# An antibody Fv against a bacterial carrier domain-containing protein

A phenylalanine on a helix, about one turn from a neighboring glutamate and aspartate, marked the site on this bacterial carrier domain-containing protein. The starting Fv met it with both its heavy chain (HC) and light chain (LC).

Target: MSNEDKIRGFILENYLFTDDQSELNNDDSFLDQGILDSTGILEIIFFIEDEFGIKIKDDEMIPDNLDSVNRIVAFIERKKQE

Starting Fv: VH: QVQLVQSGAEVKKPGSSVKVSCKASGGDFTINVISWVRQAPGQGLEWMGWILSNFGLTNYAQKFQGRVIITADESSNTAYMELNSLKSEDTAVYYCAKLINYDIDDGSDEPMRALDIWGQGTMVTVSS VL: DIVLTQTPLSLPVSLGDQASISCRSSQSLLFSDSYTYSHWYLQKPGQSPKLLIYKVSNRASGVPDRFSGSGSGTDFTLKISRVEAEDLGVYFCSQLYLGVQTTFGAGTKLELK

Here is the predicted structure of the unmutated complex.
Amino acid sequence: MSNEDKIRGFILENYLFTDDQSELNNDDSFLDQGILDSTGILEIIFFIEDEFGIKIKDDEMIPDNLDSVNRIVAFIERKKQE
Amino acid sequence: QVQLVQSGAEVKKPGSSVKVSCKASGGDFTINVISWVRQAPGQGLEWMGWILSNFGLTNYAQKFQGRVIITADESSNTAYMELNSLKSEDTAVYYCAKLINYDIDDGSDEPMRALDIWGQGTMVTVSS
Amino acid sequence: DIVLTQTPLSLPVSLGDQASISCRSSQSLLFSDSYTYSHWYLQKPGQSPKLLIYKVSNRASGVPDRFSGSGSGTDFTLKISRVEAEDLGVYFCSQLYLGVQTTFGAGTKLELK
Repeated sequence: MSNEDKIRGFILENYLFTDDQSELNNDDSFLDQGILDSTGILEIIFFIEDEFGIKIKDDEMIPDNLDSVNRIVAFIERKKQE
Repeated sequence: QVQLVQSGAEVKKPGSSVKVSCKASGGDFTINVISWVRQAPGQGLEWMGWILSNFGLTNYAQKFQGRVIITADESSNTAYMELNSLKSEDTAVYYCAKLINYDIDDGSDEPMRALDIWGQGTMVTVSS
Repeated sequence: DIVLTQTPLSLPVSLGDQASISCRSSQSLLFSDSYTYSHWYLQKPGQSPKLLIYKVSNRASGVPDRFSGSGSGTDFTLKISRVEAEDLGVYFCSQLYLGVQTTFGAGTKLELK
């Protein structure tokens, strides 16, 4: 499974409660769309660390890195090249 | 070393409000993911809520919903907890504590996810 | 919410005794990454709580090896193999599960007989 597929699957299953792929747009802000709250953001952070084996530093926990599927995928790709 | 330094003790009348500050200093740790925990005299620890400041999001324990406001000022690396409509049972020591996701000092790749850095506590006394 | 039940609430000991404190969770604390984020804190008189044991069995920095943690799922135990005067205080279990809400047990006061 691609990095995108893993991230989409987690959000669709745990926050949207659907397997309908059309319910989630990769560029949509999680916060603006009301998909995630404060608890959800931390749960996604923990999922990313576990699934992709990366460490997310305190100063990396920002919307630019984490507030959409595409932002998360790009962030994971950057962290893997470190 | 990261330290959390809290504002000084306060004496308040019932019905008033208190705002306690918690400044992170030393190291590069930020005020992101700061919890507030209180302890009434002779009692246990009671989680009040936390802030994820980089997202502007808070989470409050149900008991304090509507009375507590947790904020942060990233430019001063300071978190705040405001408790409104104070009652005598709000007399307690109020702690801020930082969630540490990884223990940097031991070089471990394993997550920690514990409140490892605590402020010194702020005594708030509510008396008539 | 997850409820943590500690027993006993008071544990009188003599110095040199072994001590054992239990914490039971109202639901499993096993997280999807196969770790269990169950923690123990010690609060000495007049001090802030300090992290003692994290993730069931890992000693925090500077914690002597007479402290050990064990357990899984819903049942967790803190043991002190030989109590010293500096170990007196209140022990709290806590958890972080599926997010940000930390809860604490009611505490166990370790005190001299």

All structures and outcomes here were computed, not measured. Numbering is sequential along each chain, and each variant was compared with the baseline, the best design up to that point.

## The acidic helix and the adjoining loop

HC N101T + LC S32R was favored by the calculation and became the baseline. HC Asn101 had hydrogen-bonded to target Glu49 and rested on Met61, whereas threonine only grazed them. LC Arg32 reached target Phe10, where serine had made no lasting contact, and HC Arg113 gained a salt bridge to target Asp50. Neither mutation could be credited alone.

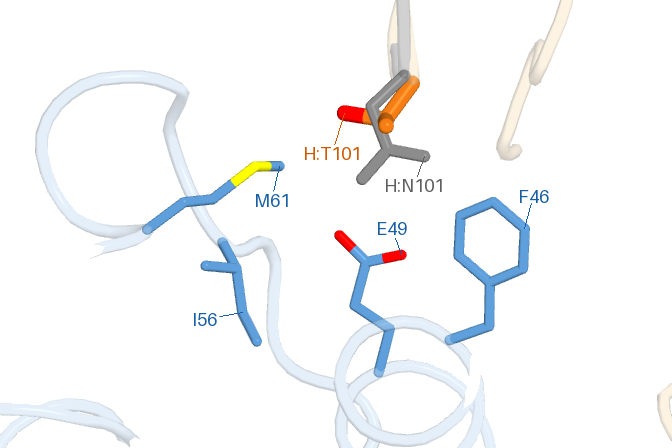
HC N101T, with the old side chain gray, the new one orange, and target Phe46, Glu49, Ile56 and Met61 blue. Dashes in these pictures mark polar contacts in a single prediction; a bond that most other predictions lack is treated as absent in the text.

HC N32G + LC D33N gave stronger predicted binding and was carried forward. LC Asp33 had held a negative charge near target Asp50, and the neutral asparagine hydrogen-bonded to it instead. Relief of repulsion was a plausible cause, although HC Gly32, which only brushed target Asp58, may have contributed.

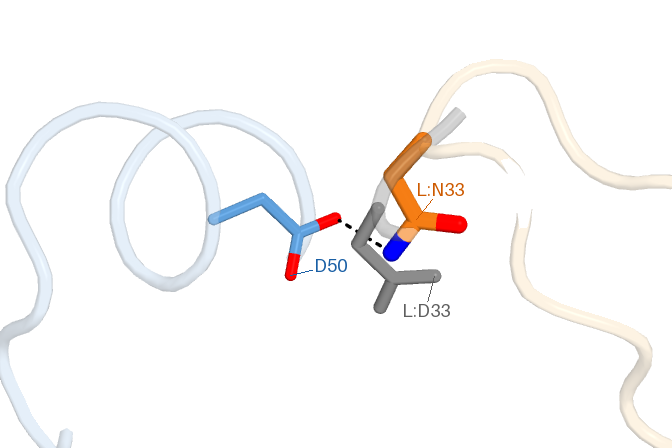
LC D33N beside target Asp50.

HC Y102W + LC V100A left predicted binding about the same, so the baseline stood. Tryptophan lay against target Glu49 and Lys55 as tyrosine had. LC Ala100 exchanged valine's contacts with target Thr39 and Glu43 for Leu42.

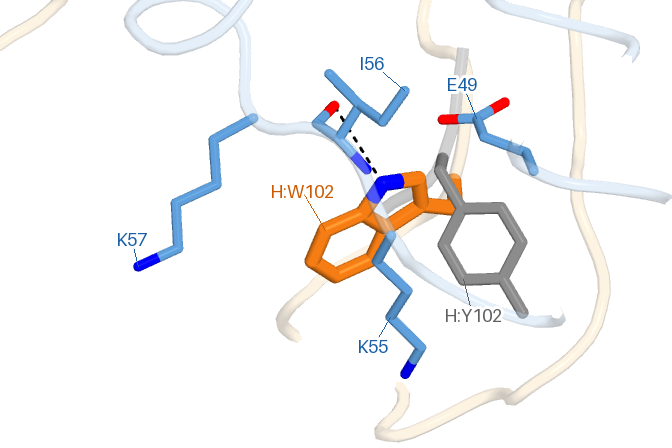
HC Y102W with target Glu49, Lys55, Ile56 and Lys57.

HC D109L + HC P111L was predicted to be tolerated but was not kept. HC Leu109 lost aspartate's salt bridge to target Lys55, and HC Leu111, like proline, hardly reached the target. That bridge therefore appeared dispensable.

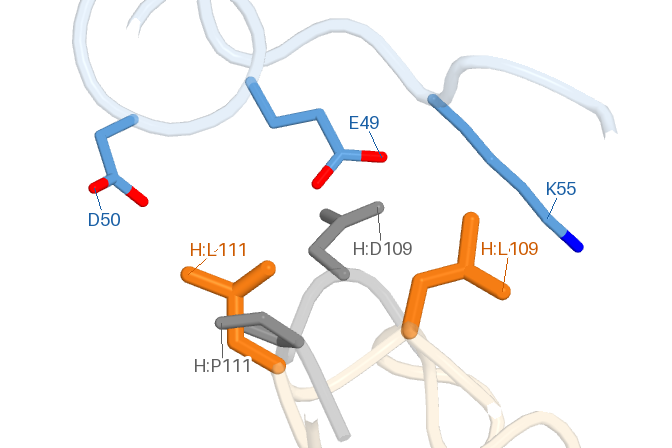
HC D109L + HC P111L near target Glu49, Asp50 and Lys55.

HC T101R + LC V100A was predicted to be advantageous and became the baseline. Where threonine had skimmed the surface, HC Arg101 lay against target Phe46 and Met61, formed salt bridges with Glu49 and Asp58, and hydrogen-bonded to the Ile56 backbone. LC Ala100 lost valine's contacts. Arginine was the likelier contributor, its long stem suiting the nonpolar residues and its charged tip the acids, but it was not tested alone.

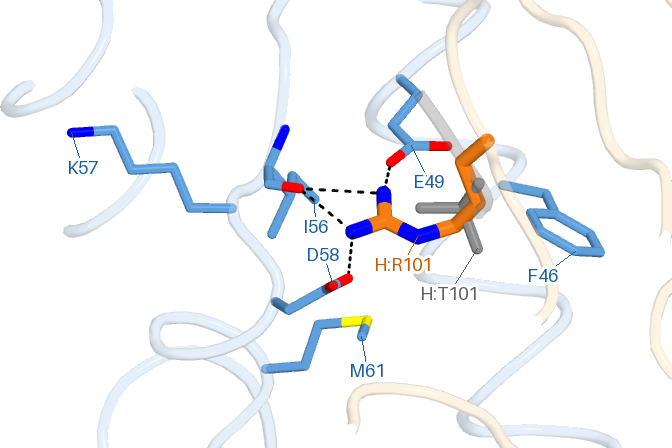
HC T101R among target Phe46, Glu49, Ile56, Lys57, Asp58 and Met61.

With HC Y102V + HC R113Y, predicted binding was weaker. HC Val102 still touched target Lys55 but lost tyrosine's hydrogen bonds to Glu49 and the Ile54 backbone. HC Tyr113 stayed against target Phe46 and hydrogen-bonded to Glu49, but a neutral ring could not replace arginine's salt bridges to Glu49 and Asp50. Either loss could have mattered.

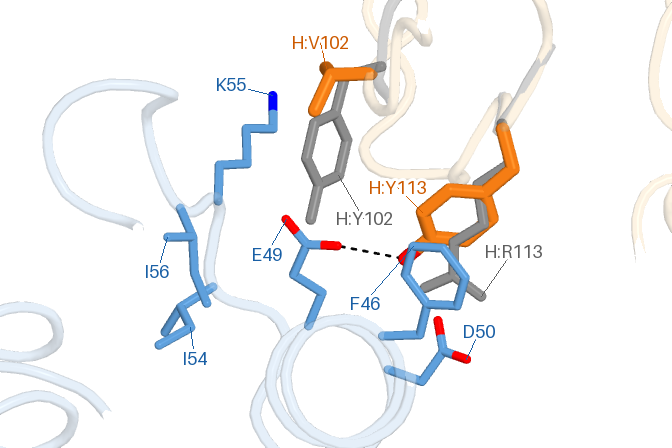
HC Y102V + HC R113Y with target Phe46, Glu49, Asp50, Ile54, Lys55 and Ile56.

## The hydrophobic patch under CDR-H2

HC W50R + HC L52E was disfavored by the calculation. HC Trp50 had covered target Ser38 and Leu42; arginine kept Leu42 and hydrogen-bonded to Ser38 and Thr39. HC Glu52 retained leucine's contact with target Met61 and added Ile41, while the HC Thr58 backbone lost its hydrogen bond to target Ser38. Placing charges against nonpolar side chains probably cost more than the new contacts returned.

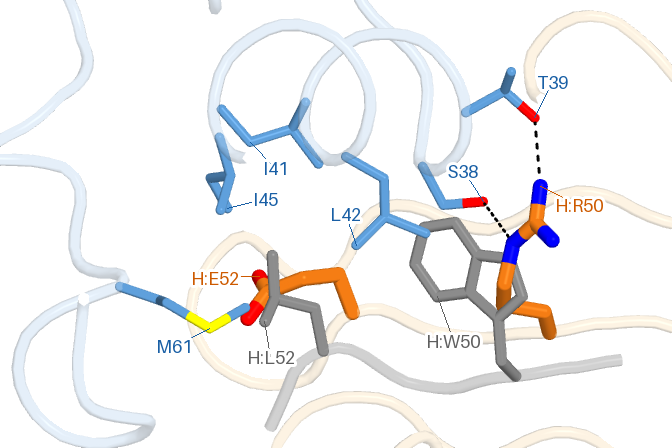
HC W50R + HC L52E with target Ser38, Thr39, Ile41, Leu42, Ile45 and Met61.

HC F55M + HC Y102W made no clear difference to the prediction and was set aside. HC Phe55 had covered a patch formed by target Leu31, Ile41, Met61, Ile62, Pro63 and Leu66. Methionine, also hydrophobic, held most of it but missed Leu31 and Leu66. HC Trp102 preserved tyrosine's packing without its hydrogen bonds, suggesting that those bonds were not essential.

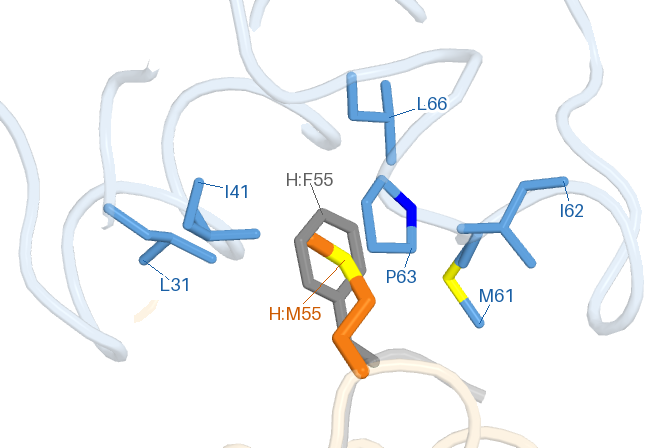
HC F55M against target Leu31, Ile41, Met61, Ile62, Pro63 and Leu66.

HC F55K + HC R101E was predicted to be severely damaging. HC Lys55 kept only target Ile62 and Pro63 from the patch. HC Glu101 lost arginine's salt bridges and packing and brought a like charge near target Glu49. Both changes looked chemically costly, and their shares could not be separated.

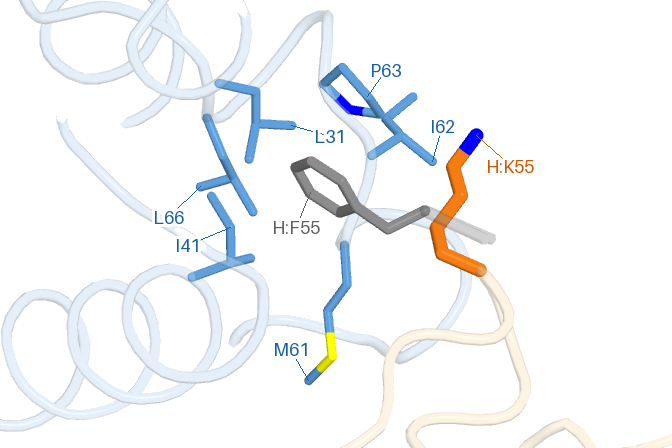
HC F55K with target Leu31, Ile41, Met61, Ile62, Pro63 and Leu66.

## Around target Phe46 and Asp50

HC D109T + HC R113G gave far weaker predicted binding. Glycine removed arginine's salt bridges to target Glu49 and Asp50 and nearly all its contact with Phe46, and HC Arg101 also came off that ring. HC Thr109 touched target Lys55 without a salt bridge. Because losing that bridge had been tolerated earlier, HC Gly113 was the likelier cause.

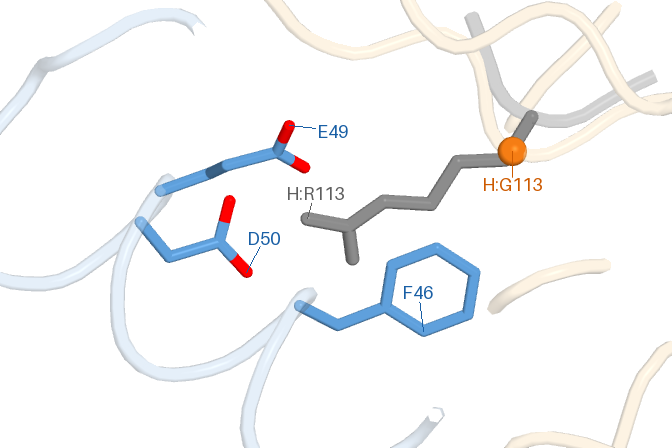
HC R113G beside target Phe46, Glu49 and Asp50.

The calculation disfavored HC R113V + LC F31N. Valine still leaned on target Phe46 but offered nothing to the neighboring acids, and LC Asn31 lost phenylalanine's faint contact with target Asp50. Together with the tyrosine variant, this suggested that packing alone could not replace HC Arg113.

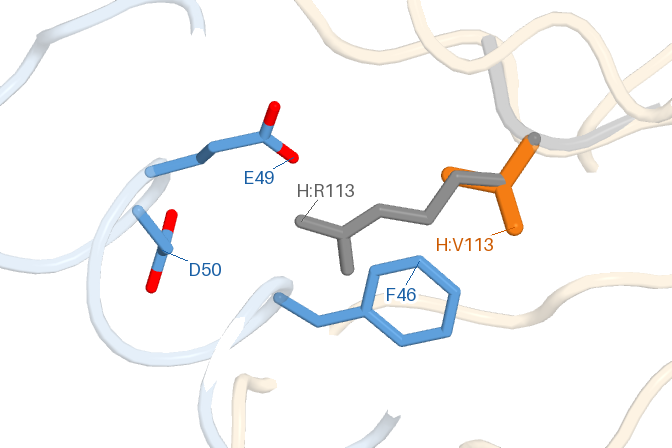
HC R113V beside target Phe46, Glu49 and Asp50.

## The CDR-H2 tip and the light-chain rim

HC N54G + LC F31H strengthened predicted binding and became the baseline. HC Asn54 had hydrogen-bonded to the target Asp58 backbone and touched Ile62, while glycine only skirted Met61, Ile62 and Pro63. LC His31 lightly touched target Asp50, as phenylalanine had, and also Glu43. The contacts did not explain the gain.

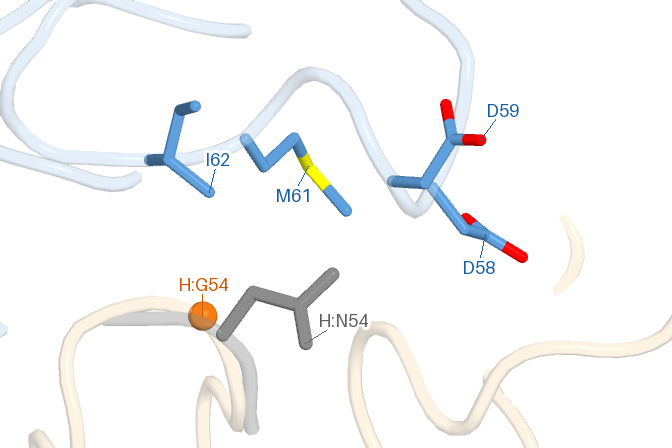
HC N54G near target Asp58, Asp59, Met61 and Ile62.

HC F55S + LC L98Q was predicted to be damaging. Serine reached only target Pro63 within the hydrophobic patch, and LC Gln98 largely lost leucine's packing against target Glu43. Reduced nonpolar contact was a reasonable explanation at either position.

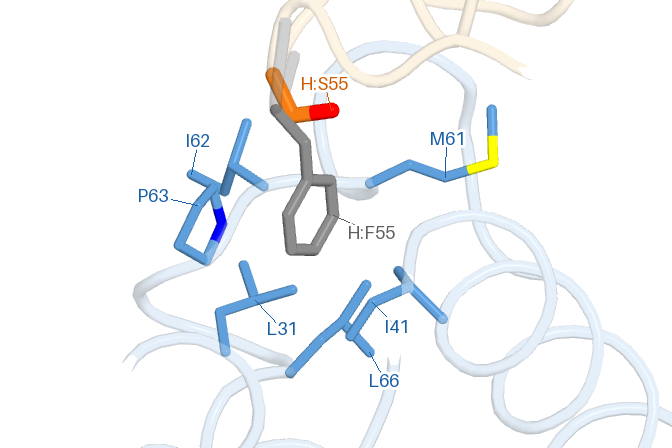
HC F55S with target Leu31, Ile41, Met61, Ile62, Pro63 and Leu66.

HC F55W + HC T58V came out level in the calculation, leaving the baseline unchanged. Tryptophan covered much the same patch as phenylalanine, reached target Asp67 and hydrogen-bonded to the Met61 backbone. HC Val58 kept the hydrogen bond to target Ser38, which came from the binder's backbone and needed no threonine hydroxyl.

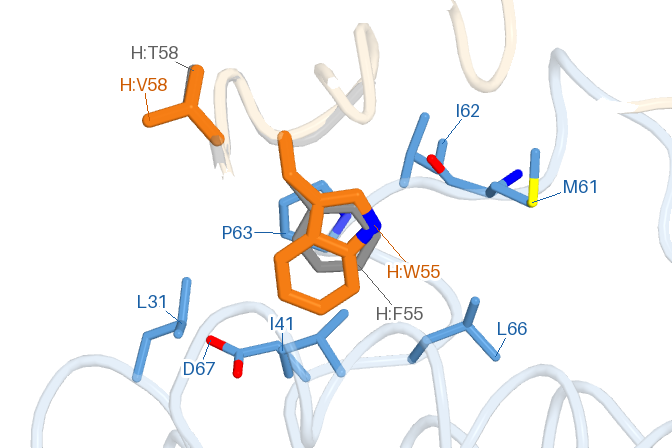
HC F55W + HC T58V with target Leu31, Ile41, Met61, Ile62, Pro63, Leu66 and Asp67.

HC L57V + LC L96D was predicted to be tolerated and was not adopted. The shorter valine kept target Leu31 and Ser38 but lost Ile41. LC Leu96 had only grazed target Phe46, and aspartate made no stable contact, so little seemed at stake there.

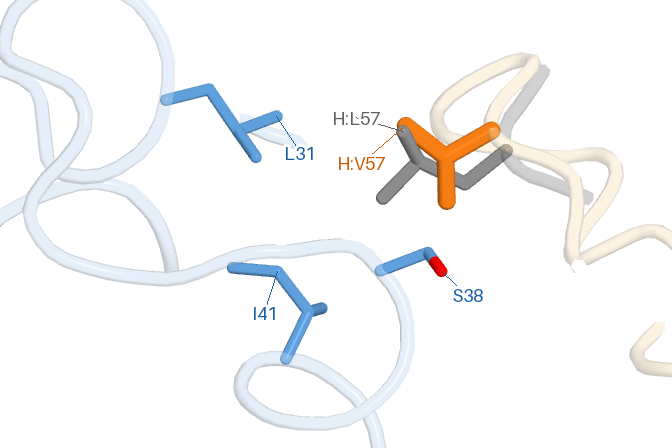
HC L57V beside target Leu31, Ser38 and Ile41.

## What the target wants from a binder

The best design carried HC N32G + N54G + N101R and LC F31H + S32R + D33N + V100A. The calculation strongly favored it over the start and modelled its interface with confidence.

Final Fv: VH: QVQLVQSGAEVKKPGSSVKVSCKASGGDFTIGVISWVRQAPGQGLEWMGWILSGFGLTNYAQKFQGRVIITADESSNTAYMELNSLKSEDTAVYYCAKLIRYDIDDGSDEPMRALDIWGQGTMVTVSS VL: DIVLTQTPLSLPVSLGDQASISCRSSQSLLHRNSYTYSHWYLQKPGQSPKLLIYKVSNRASGVPDRFSGSGSGTDFTLKISRVEAEDLGVYFCSQLYLGAQTTFGAGTKLELK

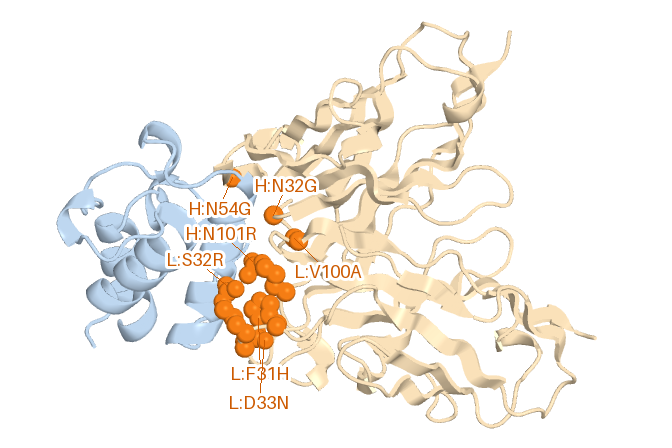
The final complex, with the target pale blue, the binder pale orange and side chains that differ from the start as orange spheres.

The predictions favored long, positively charged side chains around target Phe46. HC Arg101 and HC Arg113 both lay against its ring, the former bridging target Glu49 and Asp58, the latter Glu49 and Asp50. They also favored a large hydrophobic residue at HC 55 over the patch around target Ile41 and Met61, where phenylalanine, methionine and tryptophan all served, flanked by HC Trp50 and Leu52. An aromatic ring suited HC 102, against target Glu49 and Lys55. On the light chain, the favored designs had Arg32 against target Phe10 and neutral Asn33 facing target Asp50.

The predictions argued against acids facing target Glu49 or Asp50, charged or small polar residues on the hydrophobic patch, and neutral replacements for HC Arg113. Because mutations were always tested in pairs, these preferences for individual positions remained inferences.